The site on this haloacid dehalogenase, from Alphaproteobacteria, posed a problem of mixed chemistry. Acidic and basic side chains lay among nonpolar ones, on a surface assembled from loops, a short strand and helical turns. A nanobody settling there had to cover the greasy parts without leaving nearby charges stripped of water and unpaired. All structures and outcomes described here are model predictions, and none comes from an experiment.

Target sequence: MPPDGAILALDAMGVLYATGDDVGDLLVSFAHDKGSSAVAAEIEQAYLAASLGQIDAEEFWWQIGLDPRLEDDYLRRHRLADGVREFLAAAGTVFGTVCCISNDVSRWSAKLRRSFAIEASISPWLVSGDLGIRKPDERIYRQAIARLGVPASRLYFVDDRVKNLDAARQLGINTILFDPTGMATETPHLPIRRLGDLLDPRVLALAINDASL

Starting nanobody: QVQLQESGGGLVQAGGSLRLSCAASGRTSRLATMGWFRQAPGKEREFVAAVSLVFGETYYADSVKGRFTISRDNAKNTVFLQMNSLKPEDTAVYYCAGSIYVSGPTELEFYNYWGKGTQVTVSS

Modelled complex:
């Protein structure tokens, strides 16, 4: 069984929401479908700025030549990942706290979590657009630890991107690679295919940062 | 960077037994599961048996339960498949497989490493 007060931190895109590369796989094609003449690199740069809170969501849409009223249409392209509702309903049997650490535009994160009715199941929501800091910058993890009031060893971080996990691991956070399609071959992070795997305390114990392998 | 080597295949009459071995070498410390799949001519590769190297749990396809037993050598990263009461329908190439995942032991797509296979032929 994990220690009392184990804290689960979940990535959003590719973990809570089905599409891991939302910018590349959803946003760019959406923008071009709606008539943006911005090339993918320009859309990505504007997204980066918005995801750091350097521009707001309306300015993001203006910078790529689109009406901000299209935002809700874009956000409707997102889907909840398989098994997330079932997992969140059960997570409290194992974890004292479930939070989110996400690289996202502040307003988009707020709209998505409300529209999927998962907002109340996860607290706090640590979003790069609110903080001005993105994964894998170590400062986002340090802010998470400070806000949660726990040592890094009590935090279990789930992400689909190895670079984000590498950075968290160097701070002593227990790291888990979410890999539902089974594409990983070698990783220092505990690989799982389903979030429900974390409801087994024996599986969770394998994620402990100082485990011998 | 894990290599799997099967041995022990061959020809046997119906009702007989064979014991397959699979030795894992290379960077084996990351293996969490090892198992056996088989493929008969003209058919898709199907699950036979698996064992968790971390938890010790075993898994069997319904078609082999009670006849096949998977086991492991704790020290040598070797798994064995004891196949008893063999039937002509067990005729196939048997593949050893290894996975870094602790779940999904019956699911072909979650196995990372594969042996070259060993032929088992059961004559009537």
């Amino acid at each position: 069984m994990p220690p009392d007060g184990a804290i689960l931190a979940l990535d959003a895109m590719g973990v809570l929401y089905a599409t891991g590369d939302d910018v590349g796989d959803l946003l760019v094609s959406f923008a071009h479908d709606k008539g943006s003449s911005a090339v993918a690199a320009e859309i990505e740069q504007a997204y980066l700025a918005a995801s750091l809170g350097q521009i707001d969501a309306e300015e993001f849409w203006w910078q790529i030549g689109l009406d901000p009223r299209l935002e809700d249409d874009y956000l409707r392209r997102h889907r909840l990942a398989d098994g997330v509702r079932e997992f969140l309903a059960a997570a409290g049997t194992v974890f004292g706290t479930v939070c989110c650490i996400s690289n996202d535009v502040s307003r988009w994160s707020a709209k998505l979590r409300r529209s999927f009715a998962i907002e109340a199941s996860i607290s706090p929501w640590l979003v790069s657009g609110d903080l001005g800091i993105r994964k894998p910058d170590e400062r986002i993890y340090r802010q998470a630890i400070a806000r949660l009031g726990v040592p890094a060893s009590r935090l279990y971080f789930v992400d689909d991107r190895v670079k984000n996990l590498d950075a968290a691991r160097q701070l002593g956070i227990n790291t888990i690679l979410f890999d539902p399609t089974g594409m990983a071959t070698e990783t220092p992070h505990l690989p799982i295919r389903r979030l429900g795997d974390l409801l087994d305390p024996r599986v969770l114990a394998l994620a402990i940062n100082d485990a011998s392998l | 960077q894990v290599q799997l080597q099967e041995s022990g295949g061959g020809l046997v009459q119906a009702g007989g037994s064979l014991r397959l071995s699979c030795a894992a070498s290379g960077r084996t410390s990351r293996l969490a599961t090892m198992g056996w799949f088989r493929q008969a001519p003209g058919k898709e590769r199907e699950f036979v048996a698996a064992v968790s190297l971390v938890f010790g749990e075993t898994y069997y396809a319904d078609s082999v339960k009670g006849r096949f037993t998977i086991s492991r050598d704790n020290a040598k990263n070797t798994v064995f498949l004891q196949m008893n009461s063999l039937k002509p329908e067990d005729t196939a190439v048997y593949y050893c497989a290894g996975s870094i995942y602790v779940s999904g032991p019956t699911e072909l797509e979650f196995y990372n490493y594969w042996g070259k296979g060993t032929q088992v032929t059961v004559s009537s």

Residues are numbered sequentially along each chain, not by an antibody scheme. At the start, the binder's CDR3 ran across the target from Asp179 to Val203, CDR2 met the helical residues Arg202, Val203 and Leu206, and CDR1 reached Glu186 and Thr187. Each design carried one mutation and was compared with the baseline, the best design up to that point.

## Design 1: position 30

Changing arginine 30 to serine, in CDR1, was computed to be favorable. The arginine had donated a hydrogen bond to the backbone of the target's Thr187, whereas the serine made no lasting contact. The binder's Tyr101 also lost its contact with the target's Gly182 and its hydrogen bond to the Ala184 backbone. These losses did not explain the gain, though holding a long, flexible arginine in place may have cost more than its bond returned. Ser30 was carried forward.

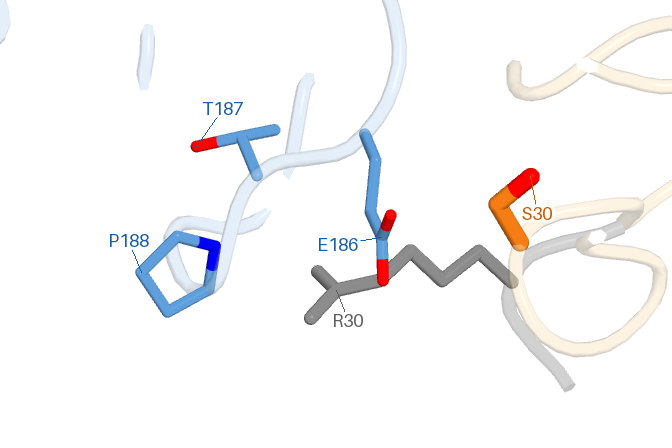
Arginine 30 to serine, with the old side chain in gray, the new one in orange and the target's Glu186, Thr187 and Pro188 in blue. In every panel, a dashed line is a polar contact in that particular model; the text follows the consensus of the predictions, so the two can differ.

## Design 2: position 109

Mutating glutamate 109 to glycine, in CDR3, gave a design that was inferior by the score. The hydrogen bond to the target's Arg193 came from this residue's backbone and survived, and the binder's Tyr101 regained contact with the target's Gly182. The cause therefore probably lay beyond direct contacts: glycine may have loosened the loop, or removed a useful negative charge near the target's arginines.

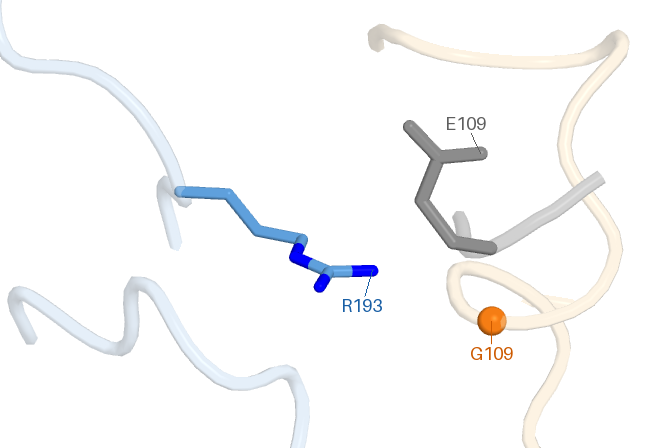
Glutamate 109 to glycine, shown with the target's Arg193.

## Design 3: position 104

The design that changed glycine 104 to glutamine underperformed in silico. This CDR3 glycine had made no persistent contact with the target. Glutamine reached the target's Arg194, but the binder's Phe110 lost its own contact with that arginine, so the new interaction came in exchange for an existing one.

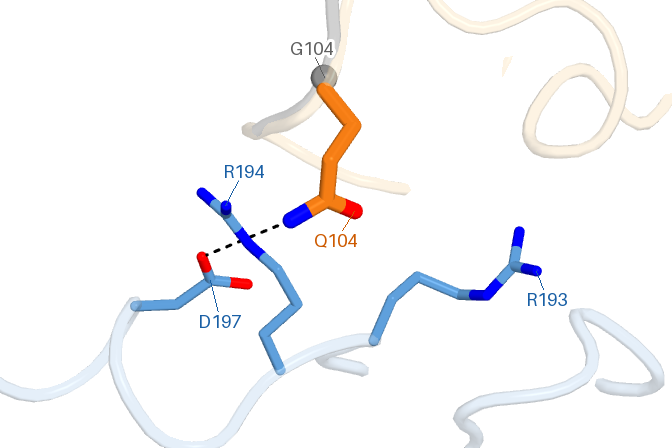
Glycine 104 to glutamine, near the target's Arg193, Arg194 and Asp197.

## Design 4: position 104

Taking glycine 104 to tyrosine was computed to be unfavorable. The ring lay against the target's Arg194, ordinarily a reasonable pairing, and this time Phe110 of the binder kept its contact. Displacement of Phe110 thus could not account for both results at this position. More plausibly, the loop needed a backbone conformation or a tight clearance that glycine allowed and these larger residues did not.

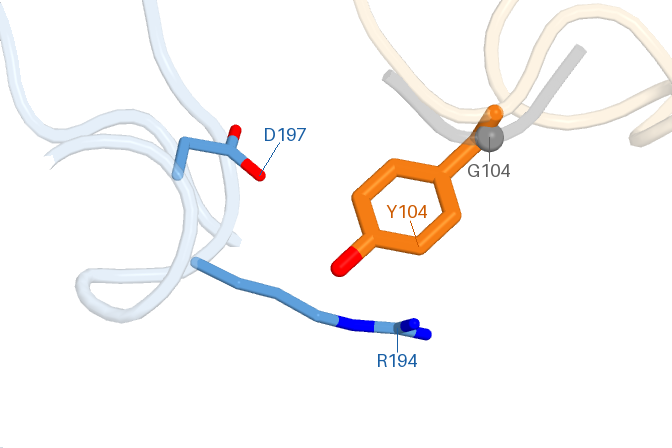
Glycine 104 to tyrosine, beside the target's Arg194 and Asp197.

## Design 5: position 101

With the mutation of tyrosine 101 to lysine, the design was far inferior by the score. In the baseline, this CDR3 tyrosine hydrogen-bonded to the target's Asp179 and rested against Pro191, Ile192 and Arg193. With lysine, the nanobody could no longer be placed reliably on the target. Lysine could in principle have paired with the aspartate, but its slender chain was presumably a poor substitute for a flat ring, and it would have brought positive charge toward Arg193.

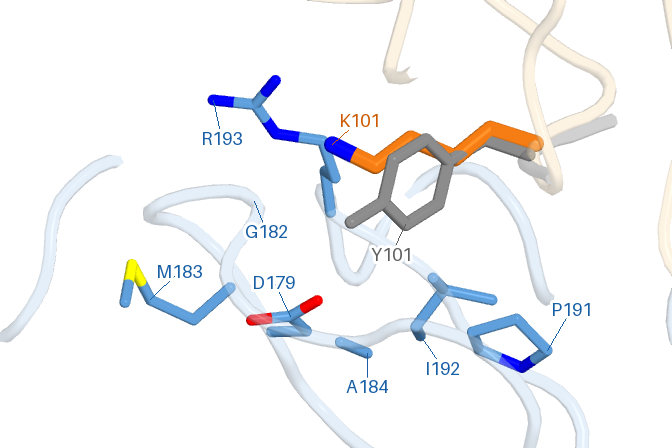
Tyrosine 101 to lysine, with the variant laid onto the earlier design's pose among target residues including Asp179, Pro191, Ile192 and Arg193.

## Design 6: position 101

Swapping tyrosine 101 to glutamate was computed to be strongly unfavorable. The tyrosine's hydrogen bond and ring contacts gave way to a complex with no well-defined arrangement. A carboxylate might have suited the target's Arg193, but it would also have faced Asp179 with a like charge. Since both charge signs fared badly, the likelier common cause was the loss of a neutral aromatic residue that could cover nonpolar surface and donate a hydrogen bond at once.

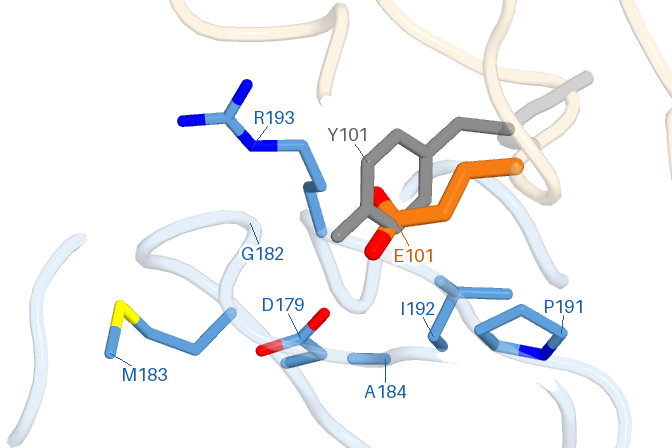
Tyrosine 101 to glutamate, with the surrounding target residues, among them Asp179, Pro191, Ile192 and Arg193.

## Design 7: position 27

Converting arginine 27 to glycine, in CDR1, left the score essentially unchanged. The arginine had formed a salt bridge with the target's Glu186, which the glycine only grazed. That ion pair apparently contributed little, as is common when water competes well for both charges. The baseline retained Arg27.

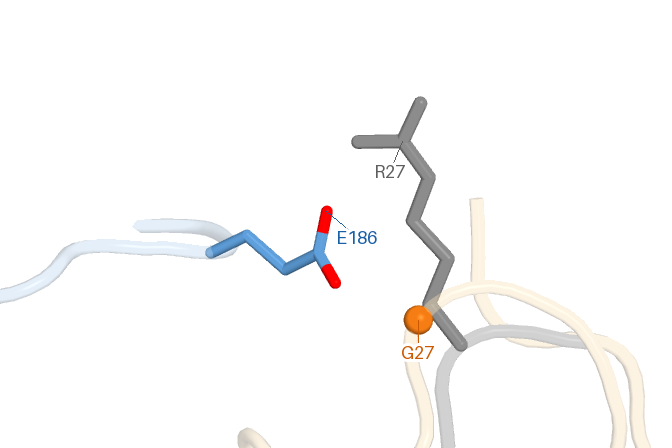
Arginine 27 to glycine, opposite the target's Glu186.

## Design 8: position 108

The change of leucine 108 to glutamate was computed to be neutral. Neither side chain at this CDR3 position engaged the target consistently. The indifference to so different a chemistry suggested a residue pointing away from the interface, and Leu108 stayed in the baseline.

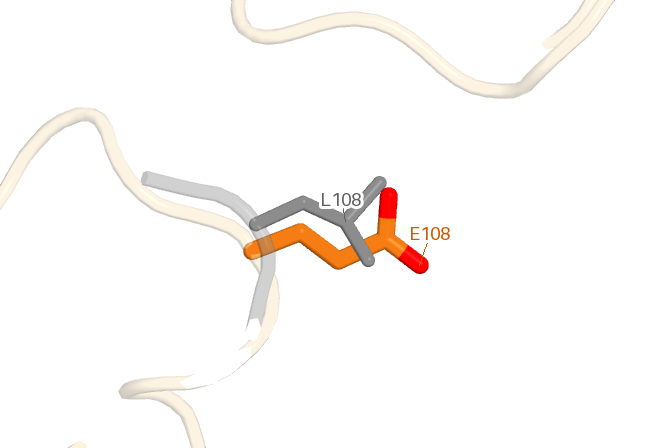
Leucine 108 to glutamate, with no target residue near enough to be drawn.

## Design 9: position 55

The design that took phenylalanine 55 to methionine underperformed severely in silico. From CDR2, the phenyl ring had lain across the target's Arg202, Val203 and Leu206, and with methionine the predicted docking became uncertain. Because methionine is also nonpolar, hydrophobicity alone was evidently insufficient. This helical patch seemed to need a broad, rigid face that could meet the two aliphatic residues and the arginine together.

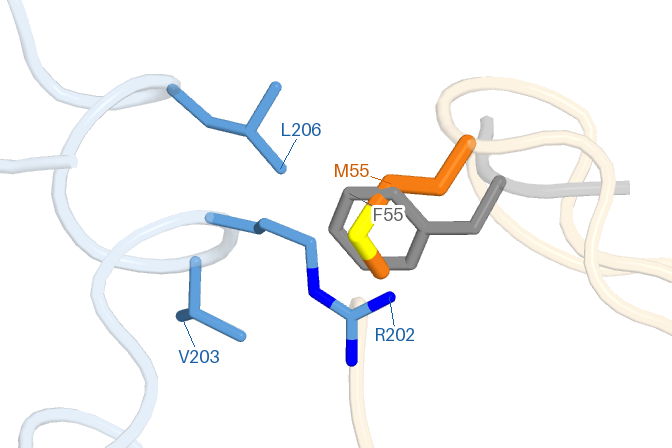
Phenylalanine 55 to methionine, against the target's Arg202, Val203 and Leu206.

## Design 10: position 100

Shortening isoleucine 100 to valine, in CDR3, was computed to be unfavorable. Isoleucine had fitted against the target's Ala184, Thr185 and Pro191, and valine, one carbon smaller, scarcely reached them. The neighboring Tyr101 shifted its contacts, leaving the target's Ile192 while touching Gly182 and Ala184 and hydrogen-bonding to the Ala184 backbone. Those additions apparently did not make up for the looser nonpolar fit.

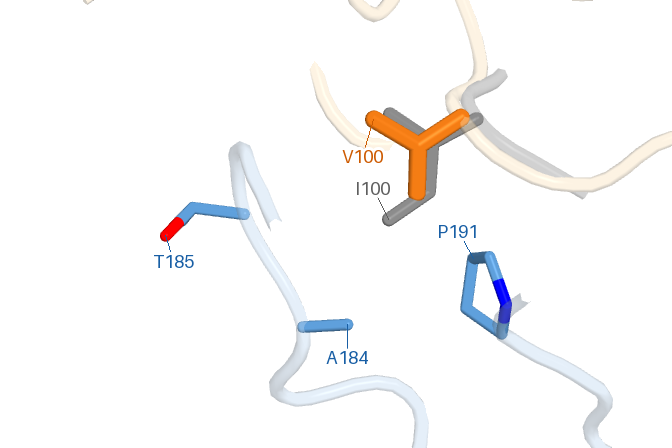
Isoleucine 100 to valine, facing the target's Ala184, Thr185 and Pro191.

## Design 11: position 32

The design that changed alanine 32 to arginine outperformed the baseline in silico. The CDR1 alanine had no regular partner on the target, while the arginine extended to lie against Leu190. It formed no salt bridge, so its long aliphatic stem may have been the useful part, covering the leucine while the charged tip stayed in water. In CDR3, the binder's Val102 also gained contact with the target's Asp197. Arg32 joined Ser30 in the baseline.

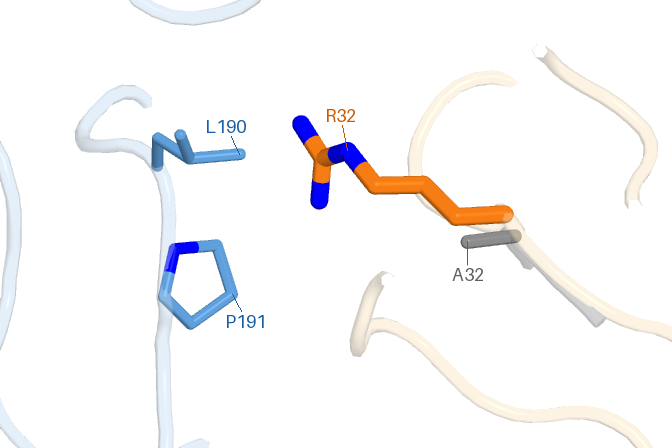
Alanine 32 to arginine, next to the target's Leu190 and Pro191.

## Design 12: position 108

On the baseline containing Arg32, leucine 108 to glutamate again made no appreciable difference to the score. As before, neither residue held a contact with the target, which reinforced the view of this position as tolerant. The mutation was not kept.

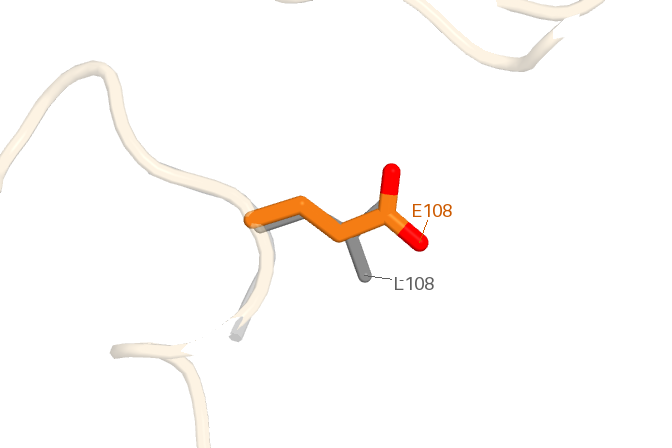
Leucine 108 to glutamate, with all target residues too distant to appear.

## Design 13: position 109

Repeating glutamate 109 to glycine on this baseline was computed to be unfavorable. The backbone hydrogen bond to the target's Arg193 again persisted, and the binder's Tyr101 again picked up Gly182 on the target. The contacts still offered no explanation, but the repetition suggested a real role for the glutamate in loop conformation or overall electrostatics.

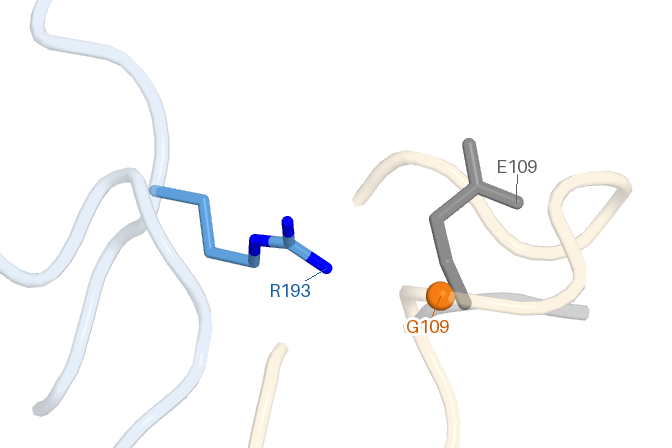
Glutamate 109 to glycine, alongside the target's Arg193.

## Design 14: position 101

Revisiting tyrosine 101 to glutamate produced a design far inferior by the score. The tyrosine had still been bonded to the target's Asp179 and seated against Pro191, Ile192 and Arg193, and without it no dependable binding geometry emerged. The added contact from the binder's Arg32 evidently could not compensate.

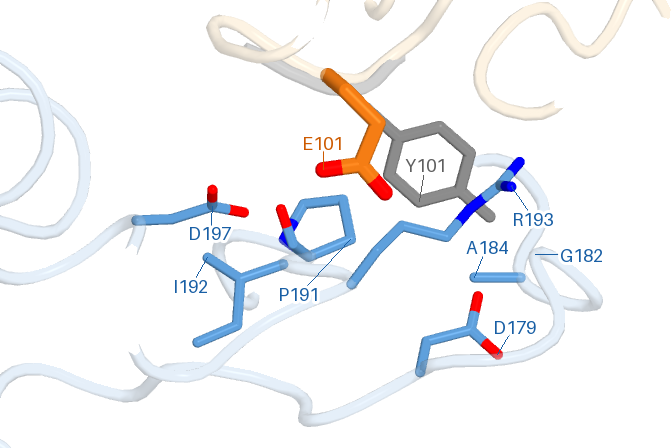
Tyrosine 101 to glutamate, amid target residues including Asp179, Pro191, Ile192, Arg193 and Asp197.

## Design 15: position 33

Mutating threonine 33 to isoleucine, in CDR1, gave a design superior by the score. Neither residue made sustained contact with the target, but the binder's Tyr101 now pressed against the target's Asp179 in addition to hydrogen-bonding with it. The effect was presumably indirect. Isoleucine keeps threonine's branched shape while adding nonpolar bulk, which may have supported the binding loops from within the nanobody. Ile33 was carried forward.

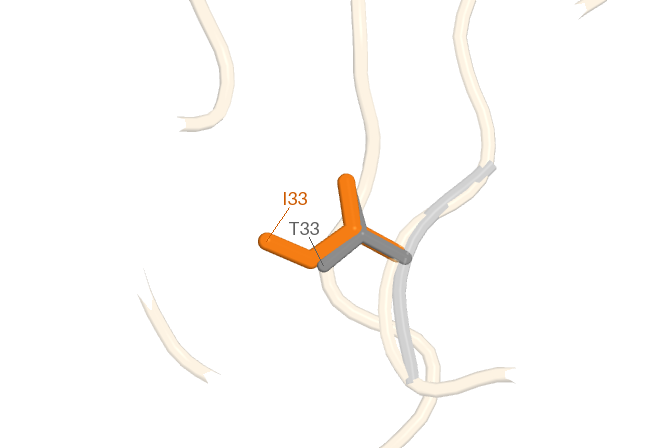
Threonine 33 to isoleucine, with no target residue within drawing range.

## Design 16: position 101

The design that changed tyrosine 101 to aspartate underperformed by a wide margin in silico. Where tyrosine had engaged the target's Asp179, Pro191, Ile192 and Arg193, aspartate left the model without a convincing placement for the binder. It was probably too short to span these residues, and its charge would have opposed Asp179. Like lysine and glutamate, it lacked the ring that this position appeared to depend on.

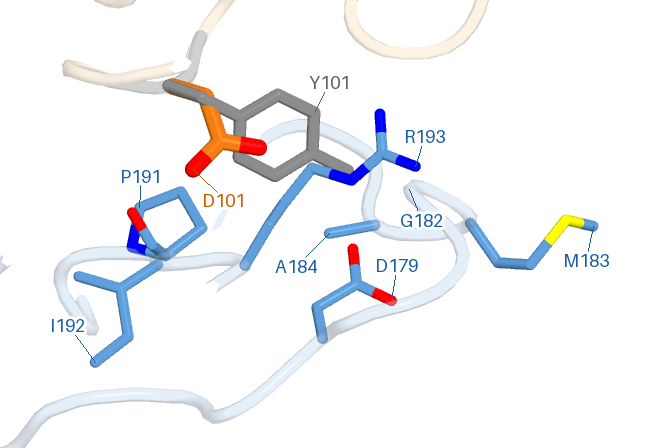
Tyrosine 101 to aspartate, shown with nearby target residues including Asp179, Pro191, Ile192 and Arg193.

## What the predictions favored

The best design overall was design 15, which combined arginine 30 to serine, alanine 32 to arginine and threonine 33 to isoleucine, all in CDR1. It was far superior to the starting nanobody by the score, and its interface was predicted with confidence.

Final nanobody: QVQLQESGGGLVQAGGSLRLSCAASGRTSSLRIMGWFRQAPGKEREFVAAVSLVFGETYYADSVKGRFTISRDNAKNTVFLQMNSLKPEDTAVYYCAGSIYVSGPTELEFYNYWGKGTQVTVSS

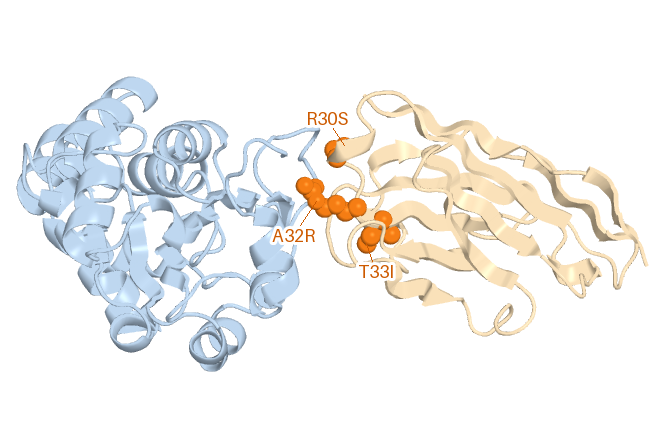
The whole final complex, with the target in pale blue, the binder in pale orange and the side chains that differ from the start as orange spheres.

The predictions favored a binder built around two aromatic anchors. Tyr101 offered a hydroxyl to the target's Asp179 and a ring to Pro191, Ile192 and Arg193, while Phe55 covered the target's Arg202, Val203 and Leu206. Beside the tyrosine, position 100 needed the reach of isoleucine toward the target's Ala184 and Pro191. In CDR1, the preferred residues were a small serine at 30, an arginine long enough to meet the target's Leu190 at 32, and a nonpolar isoleucine at 33.

Other contacts completed the modelled interface but were never tested by mutation. The binder's Val54 met Leu206, Val102 met Asp197 and Val203, Ser103 hydrogen-bonded to Asp197, and Phe110 lay against Arg193 and Arg194. Its Glu57 and Glu107 formed salt bridges with the target's Arg202 and Arg194, respectively.

Binder positions 27 and 108 tolerated the substitutions tried. The predictions argued against charged residues at 101, a flexible chain in place of the ring at 55, a shorter side chain at 100, bulk at 104 and glycine at 109. Despite its many charges, this site favored close-fitting aromatic and aliphatic side chains at the key positions, with the loops around them held in shape.